Side-chain swaps in a nanobody against UPF0122 protein GXZ95_01700

A mostly helical surface that mixes carboxylates with aliphatic and aromatic side chains poses a chemical problem: a binder must cover the nonpolar patches without leaving nearby charges stripped of water and unpaired. The surface here belonged to UPF0122 protein GXZ95_01700 from the Terrabacteria group, possibly a single domain of it, and the binder was a nanobody. All structures and binding effects were computed, not measured.

Target sequence: MDKRTYITILYDYYGELFKEHQRAYFEDYYFQNFSLGEISENYGVSRNAVHKTIKNIEQKLKFCEEKLKLYEKSLQLDDIIKEVKDANIKQKLELLR

Starting nanobody: QVQLVETGGGLVQPGGSLRLSCTASGFTVSTYIMTWYRQAPGKQRELVAVILRVGGYTNYTDSVRGRFTISRDNTKNMVYLQMNSLKPEDTAVYYCNVLGSNSWGQGTQVTVSS

Predicted complex (target, then binder):
């Protein structure tokens, strides 16, 4: 899995921990494919400030996964769910995802 | 039973378009990060596109960015891959899956040839 895809997956797990303006920069960069310069112009901030904000988000996303392992645990849970045959237990396990 | 069925593949000329469909049963696609992978003959399966749970945001491998679009219809429990500006290099079997799953369906063959 490439680094860009991995970071966007971690954002799916932890993105709500960030403030609105941080999320806007990250989302424009990663999902709308705006350049740092375009984001800088759109929000009236320096290109360096945008880059630093995005890098801080990336670092915090990796830190959250290192400590909380929500993505890793989700993969482990999916492996367990595949082995369960009881439909009621399987449904209860799905709620823990 | 958990099942993913891919359809919509076919033979198409370079520059053409195809829309792949993935019908899911036994689980709800909106609660998973959904993916499209492809495997060309003699090559390893590679990630093509991903659609997140949050905001329905999408990401793509560089070789397809701007040409392919992953989408999801939660009411029909389906995932799609719209493939535009197809190239011979896009020739592969395409698979839909839940992120991180090693359980693969039959896939759907896409062949781009003049």
């Amino acid at each position: 899995m490439d680094k860009r895809t991995y970071i966007t997956i971690l954002y799916d797990y932890y993105g709500e921990l960030f403030k609105e303006h941080q999320r806007a920069y990250f989302e424009d960069y990663y999902f709308q494919n705006f350049s740092l310069g375009e984001i800088s112009e759109n929000y009236g901030v320096s290109r360096n400030a945008v880059h630093k904000t995005i890098k801080n988000i990336e670092q915090k996303l990796k830190f959250c996964e290192e400590k909380l392992k929500l993505y890793e645990k989700s993969l482990q849970l999916d492996d367990i769910i595949k082995e369960v045959k009881d439909a009621n237990i399987k449904q209860k396990l799905e709620l823990l995802r | 039973q958990v099942q993913l069925v891919e359809t919509g593949g076919g033979l198409v000329q370079p520059g053409g378009s195809l829309r792949l469909s993935c019908t899911a049963s036994g689980f709800t696609v909106s609660t998973y990060i959904m993916t499209w992978y492809r495997q060309a003959p003699g090559k390893q399966r590679e990630l093509v596109a991903v659609i997140l749970r949050v905001g329905g945001y999408t990401n793509y491998t560089d070789s397809v960015r701007g040409r392919f679009t992953i989408s999801r219809d939660n009411t029909k429990n389906m995932v799609y891959l719209q493939m535009n500006s197809l190239k011979p290099e896009d020739t592969a079997v395409y698979y839909c899956n839940v992120l991180g799953s090693n359980s693969w369906g039959q896939g759907t063959q896409v062949t781009v040839s003049s």

Numbering is sequential along each chain, rather than by an antibody scheme. At the start, the nanobody's CDR1 met target E94 and R97, CDR2 lay around target D12, E27 and F31, and CDR3 reached target I9, Y71 and K82. Every swap was in the nanobody, and each mutant was compared with the baseline, the best design so far.

Y32D/I33H, in CDR1, made predicted binding much weaker. Y32 had hydrogen-bonded to target E94 and rested against R97, while I33 lay against target D12. The mutant had no reliable pose. Losing the ring and putting a carboxylate near E94 may have hurt, but the swaps could not be separated.

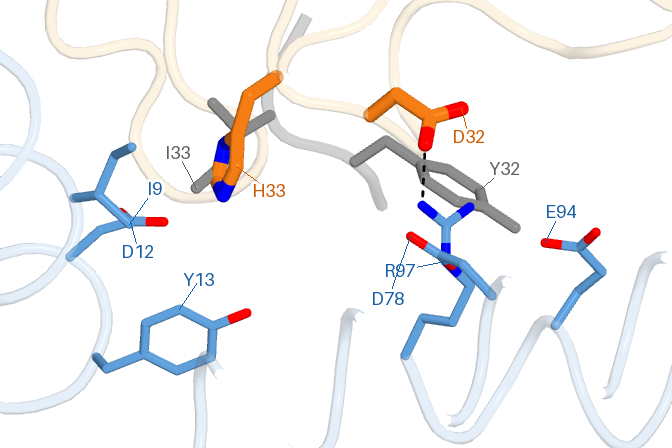
Y32D/I33H near target D12, E94 and R97, with old side chains gray, new ones orange and target residues blue. These views use one predicted model apiece and draw its polar contacts as dashes; a bond that most other predictions lack is treated as absent in the text.

With I33L/Y57F, spanning CDR1 and CDR2, predicted binding was essentially unchanged. L33 kept the contact with target D12 and added Y13. F57 still lay against target E27 and F31 but lacked the hydroxyl that had bonded to E27. That bond was either dispensable or offset by the leucine.

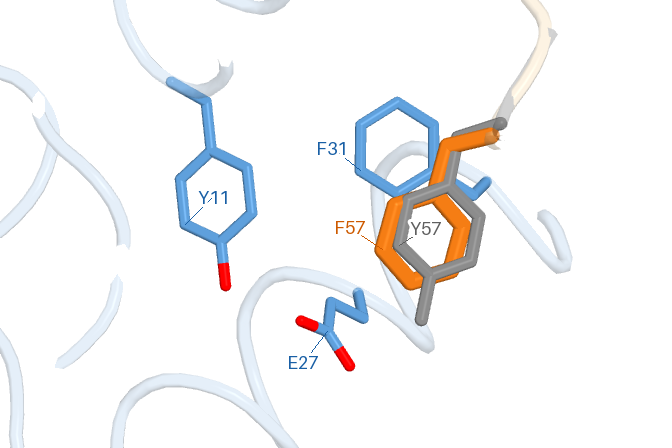
Y57F with target Y11, E27 and F31.

The CDR2 mutant T58M was a poorer predicted binder. Both side chains only grazed target F31, so direct contacts did not explain the result. The effect may have been indirect, since I33 lost its packing on target D12 and N59 its hydrogen bond to target T5.

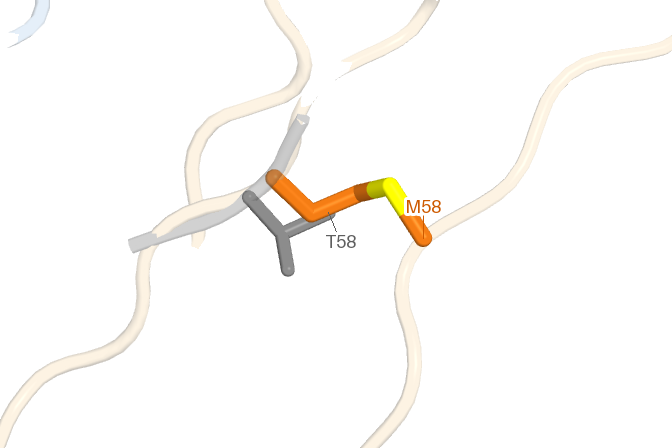
T58M, with no target residue near enough to draw.

Y32N/L99M, in CDR1 and CDR3, weakened predicted binding sharply and gave no dependable pose. The tyrosine by target E94 and R97 was again removed, along with the leucine against target I9 and Y71. A short amide cannot cover the same surface as a ring, though the flexible methionine may have shared the blame.

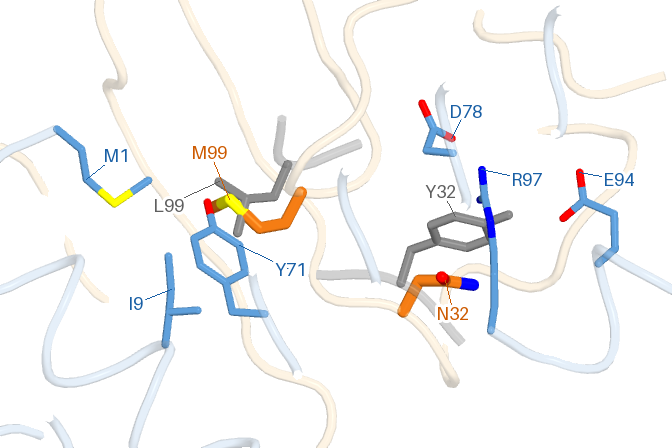
Y32N/L99M with target I9, Y71, E94 and R97.

Predicted binding was weaker for V54T, in CDR2. The backbone hydrogen bond to target D12 remained, and valine's packing on D12 gave way to a hydroxyl bond. N59 lost its bond to target T5. The new hydrogen bond apparently did not repay these losses.

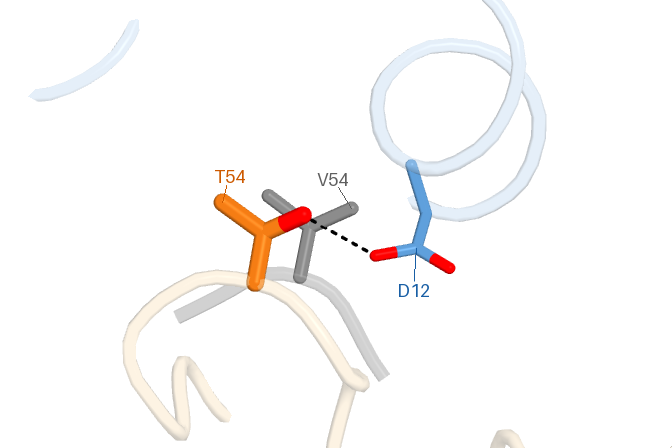
V54T beside target D12.

R53Y/N102Y was a far poorer predicted binder, with no credible pose. R53, in CDR2, had formed a salt bridge and backbone hydrogen bond with target D12 and packed against D12 and Y13. N102, in CDR3, had only brushed target K82. Loss of the arginine seemed the likelier cause, although this pair could not establish it.

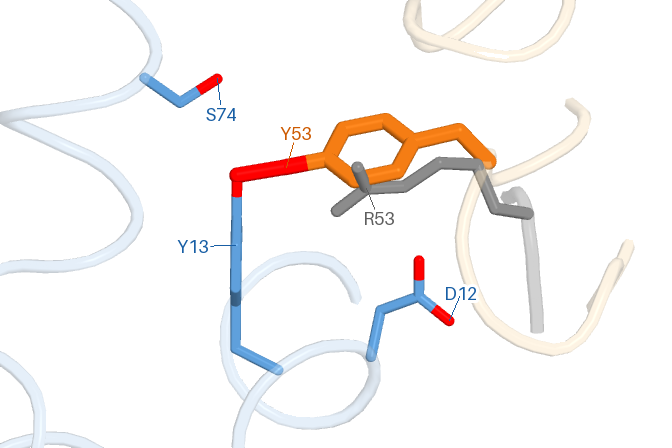
R53Y with target D12, Y13 and S74.

S101Y, in CDR3, gave weaker predicted binding. Serine's hydrogen bond to target K82 was replaced by ring packing on target D78 and R97, and N102 gained a bond to target D79. However, Y32 lost its bond to target E94 and V54 its packing on target D12, suggesting that the bulky ring disturbed the fit elsewhere.

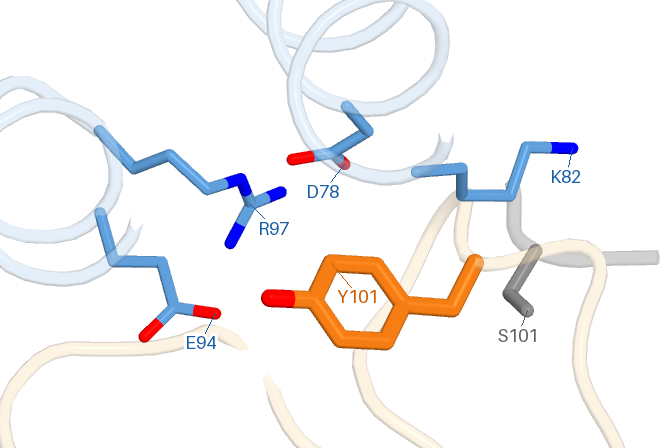
S101Y among target D78, K82, E94 and R97.

V54K/Y57R, both in CDR2, made predicted binding stronger. K54 kept its backbone bond to target D12 and, in place of valine's packing, bonded to that residue's backbone. R57 exchanged tyrosine's hydrogen bond to target E27 for a salt bridge and lay against Y11 and F31. Long, positive side chains plausibly suited this acidic, aromatic patch, even though I33 lost its packing on D12. The pair became the baseline.

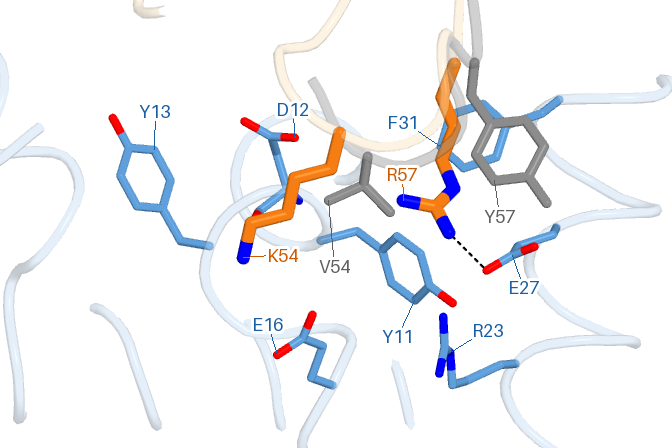
V54K/Y57R with target Y11, D12, E16, E27 and F31.

R57Y/L99I left predicted binding about level with that baseline. In CDR2, the salt bridge to target E27 reverted to a hydrogen bond and the packing on Y11 disappeared. In CDR3, I99 retained target I9 and Y71 and added M1. A loss and a gain may have cancelled, and neither swap was kept.

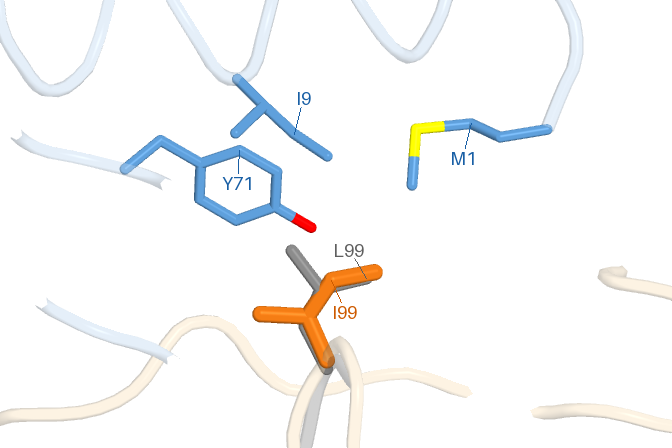
L99I with target M1, I9 and Y71.

I33N, in CDR1, produced a poorer predicted binder. Isoleucine had only skimmed target I9, D12, Y13 and R97, and asparagine skimmed I9 and D12. Although T31, R53 and K54 gained packing, L52 lost target F31, and R53 lost its backbone bond and packing with D12. A nonpolar residue here may help to support CDR2.

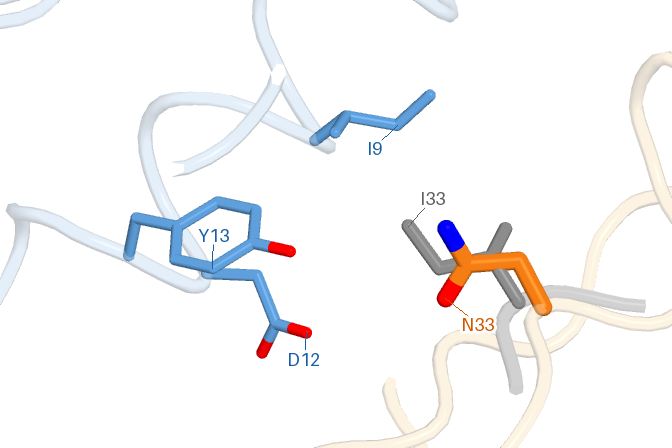
I33N near target I9, D12 and Y13.

L99I alone was a better predicted binder and became the baseline, with K54 and R57 retained. Isoleucine again added target M1 to the contacts with I9 and Y71, so its earlier branching seemed to fit this nonpolar patch better. Because the same swap had brought no gain alongside R57Y, arginine also appeared preferable at nanobody position 57.

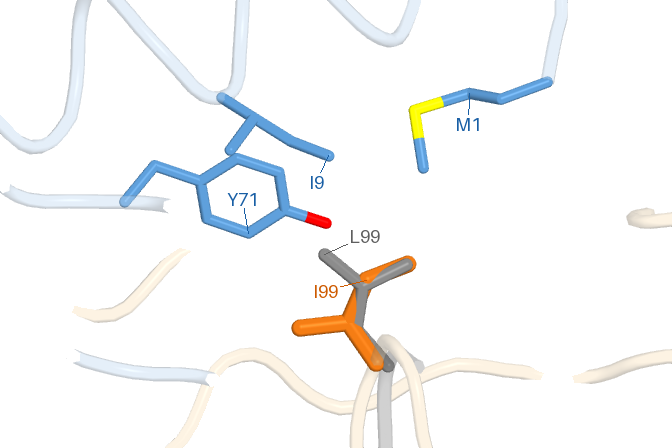
L99I beside target M1, I9 and Y71.

T28N made no appreciable difference to predicted binding. Both small polar residues made only glancing contact with target E94, consistent with a peripheral CDR1 position.

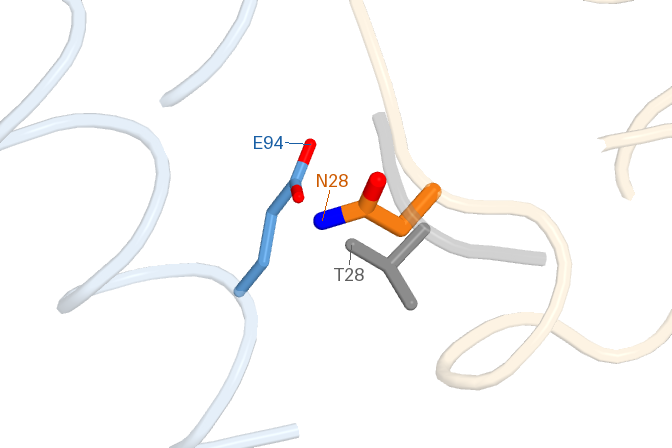
T28N near target E94.

Predicted binding was much weaker with L52N/S103N, which yielded no trustworthy pose. L52, in CDR2, had nestled among target T8, I9, D12 and F31, whereas S103, in CDR3, scarcely reached target K82. A polar amide in leucine's largely nonpolar niche was the more plausible cause, though it was not tested alone.

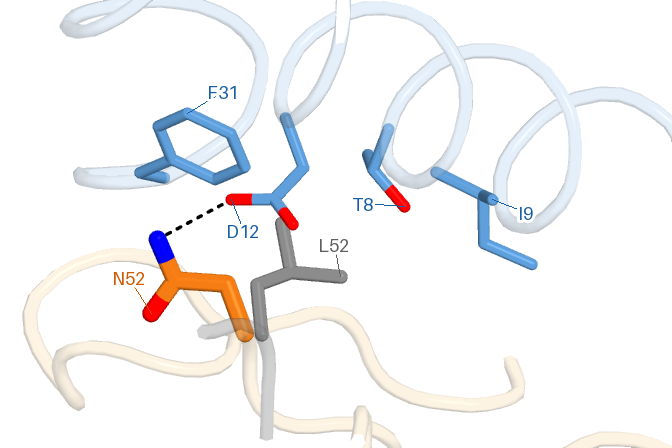
L52N among target T8, I9, D12 and F31.

R53S was a much poorer predicted binder. Serine still hydrogen-bonded to target D12 through backbone and side chain, but the salt bridge, the packing on D12 and Y13, and arginine's bond to the backbone of target R97 were gone. Y32 also lost its hold on target E94. Hydrogen bonding to D12 apparently could not replace arginine's charge and reach.

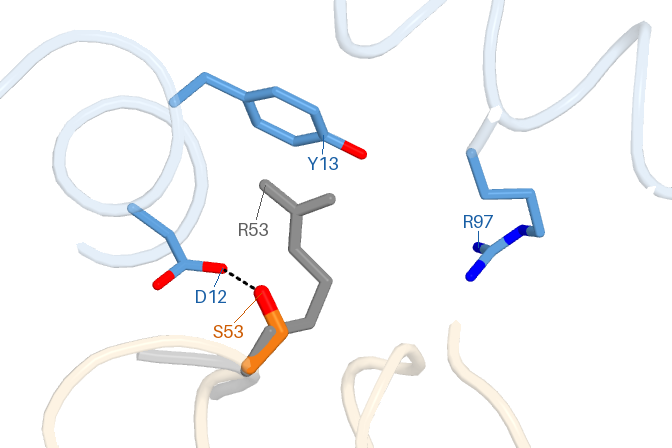
R53S with target D12, Y13 and R97.

L52V/R53L, at the center of CDR2, greatly weakened predicted binding. The shorter V52 kept target T8, I9 and D12 but no longer reached F31, and L53 retained only the backbone bond to D12. New packing of nanobody V50 on target T5 did not compensate. Both swaps removed contacts, so either could have contributed.

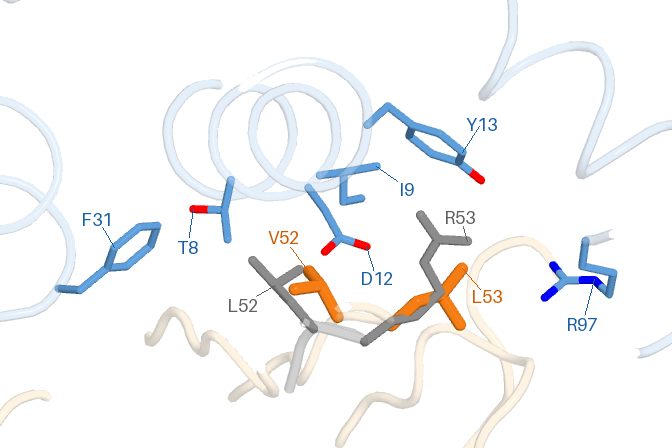
L52V/R53L with target T8, I9, D12, Y13, F31 and R97.

For L52E, predicted binding was far weaker, and no convincing pose emerged. In the baseline arrangement, glutamate would put a negative charge against target I9 and F31 and close to D12. Both the loss of water and charge repulsion probably worked against it.

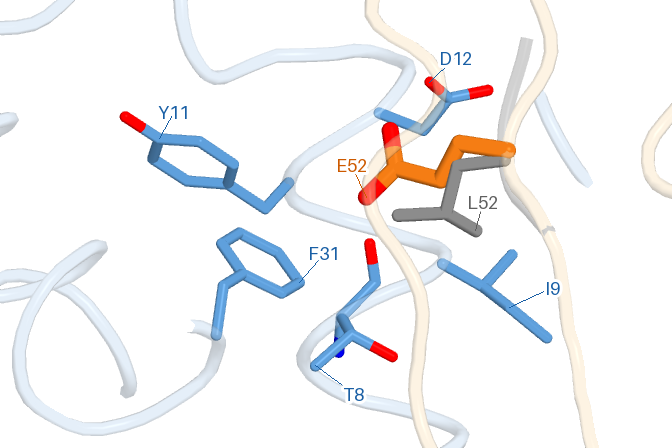
L52E laid onto the baseline pose, with target T8, I9, D12 and F31.

K54T/R57Y gave a poorer predicted binder. In this baseline, K54 formed a salt bridge with target E16 and R57 another with target E27. T54 offered only hydrogen bonds to target D12, and Y57 a hydrogen bond to E27 with packing on E27 and F31. The result fitted a preference for positive charge here, without showing each swap's share.

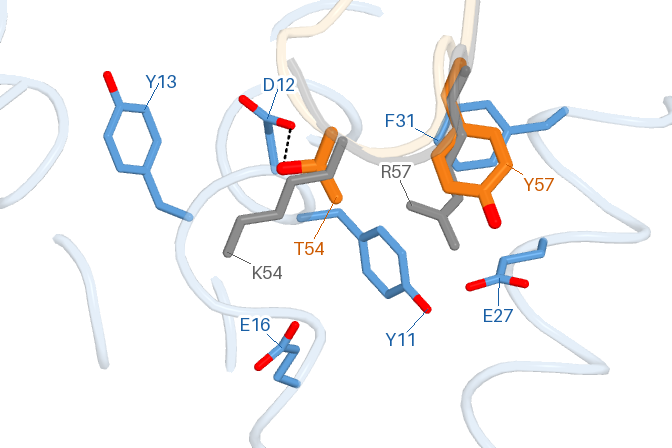
K54T/R57Y with target D12, E16, E27 and F31.

The best design overall was V54K/Y57R/L99I, a far better predicted binder than the starting nanobody, although confidence in its modelled interface was only moderate.

Final nanobody: QVQLVETGGGLVQPGGSLRLSCTASGFTVSTYIMTWYRQAPGKQRELVAVILRKGGRTNYTDSVRGRFTISRDNTKNMVYLQMNSLKPEDTAVYYCNVIGSNSWGQGTQVTVSS

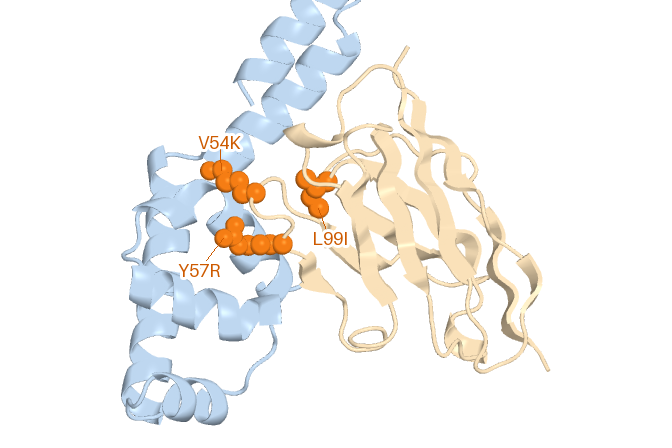
The final complex, with the target pale blue, the nanobody pale orange and side chains that differ from the start as orange spheres.

The predictions favored a CDR2 with a nonpolar anchor beside positive side chains. Its core was leucine at 52, covering target T8, I9, D12 and F31, and arginine at 53, pairing with target D12 and reaching Y13 and the R97 backbone. Arginine at 57 suited target E27 and the neighboring aromatics. Lysine at 54 reached target E16, although its benefit was never isolated.

Around that core, the predictions favored isoleucine at nanobody position 99, against target M1, I9 and Y71, and an aliphatic residue at 33. Tyrosine at 32, by target E94 and R97, looked worth keeping, though it was only replaced in double mutants. The changes to avoid were acidic or probably other polar residues at 52, loss of arginine at 53, threonine at 54, asparagine at 33, and the bulkier methionine at 58 or tyrosine at 101.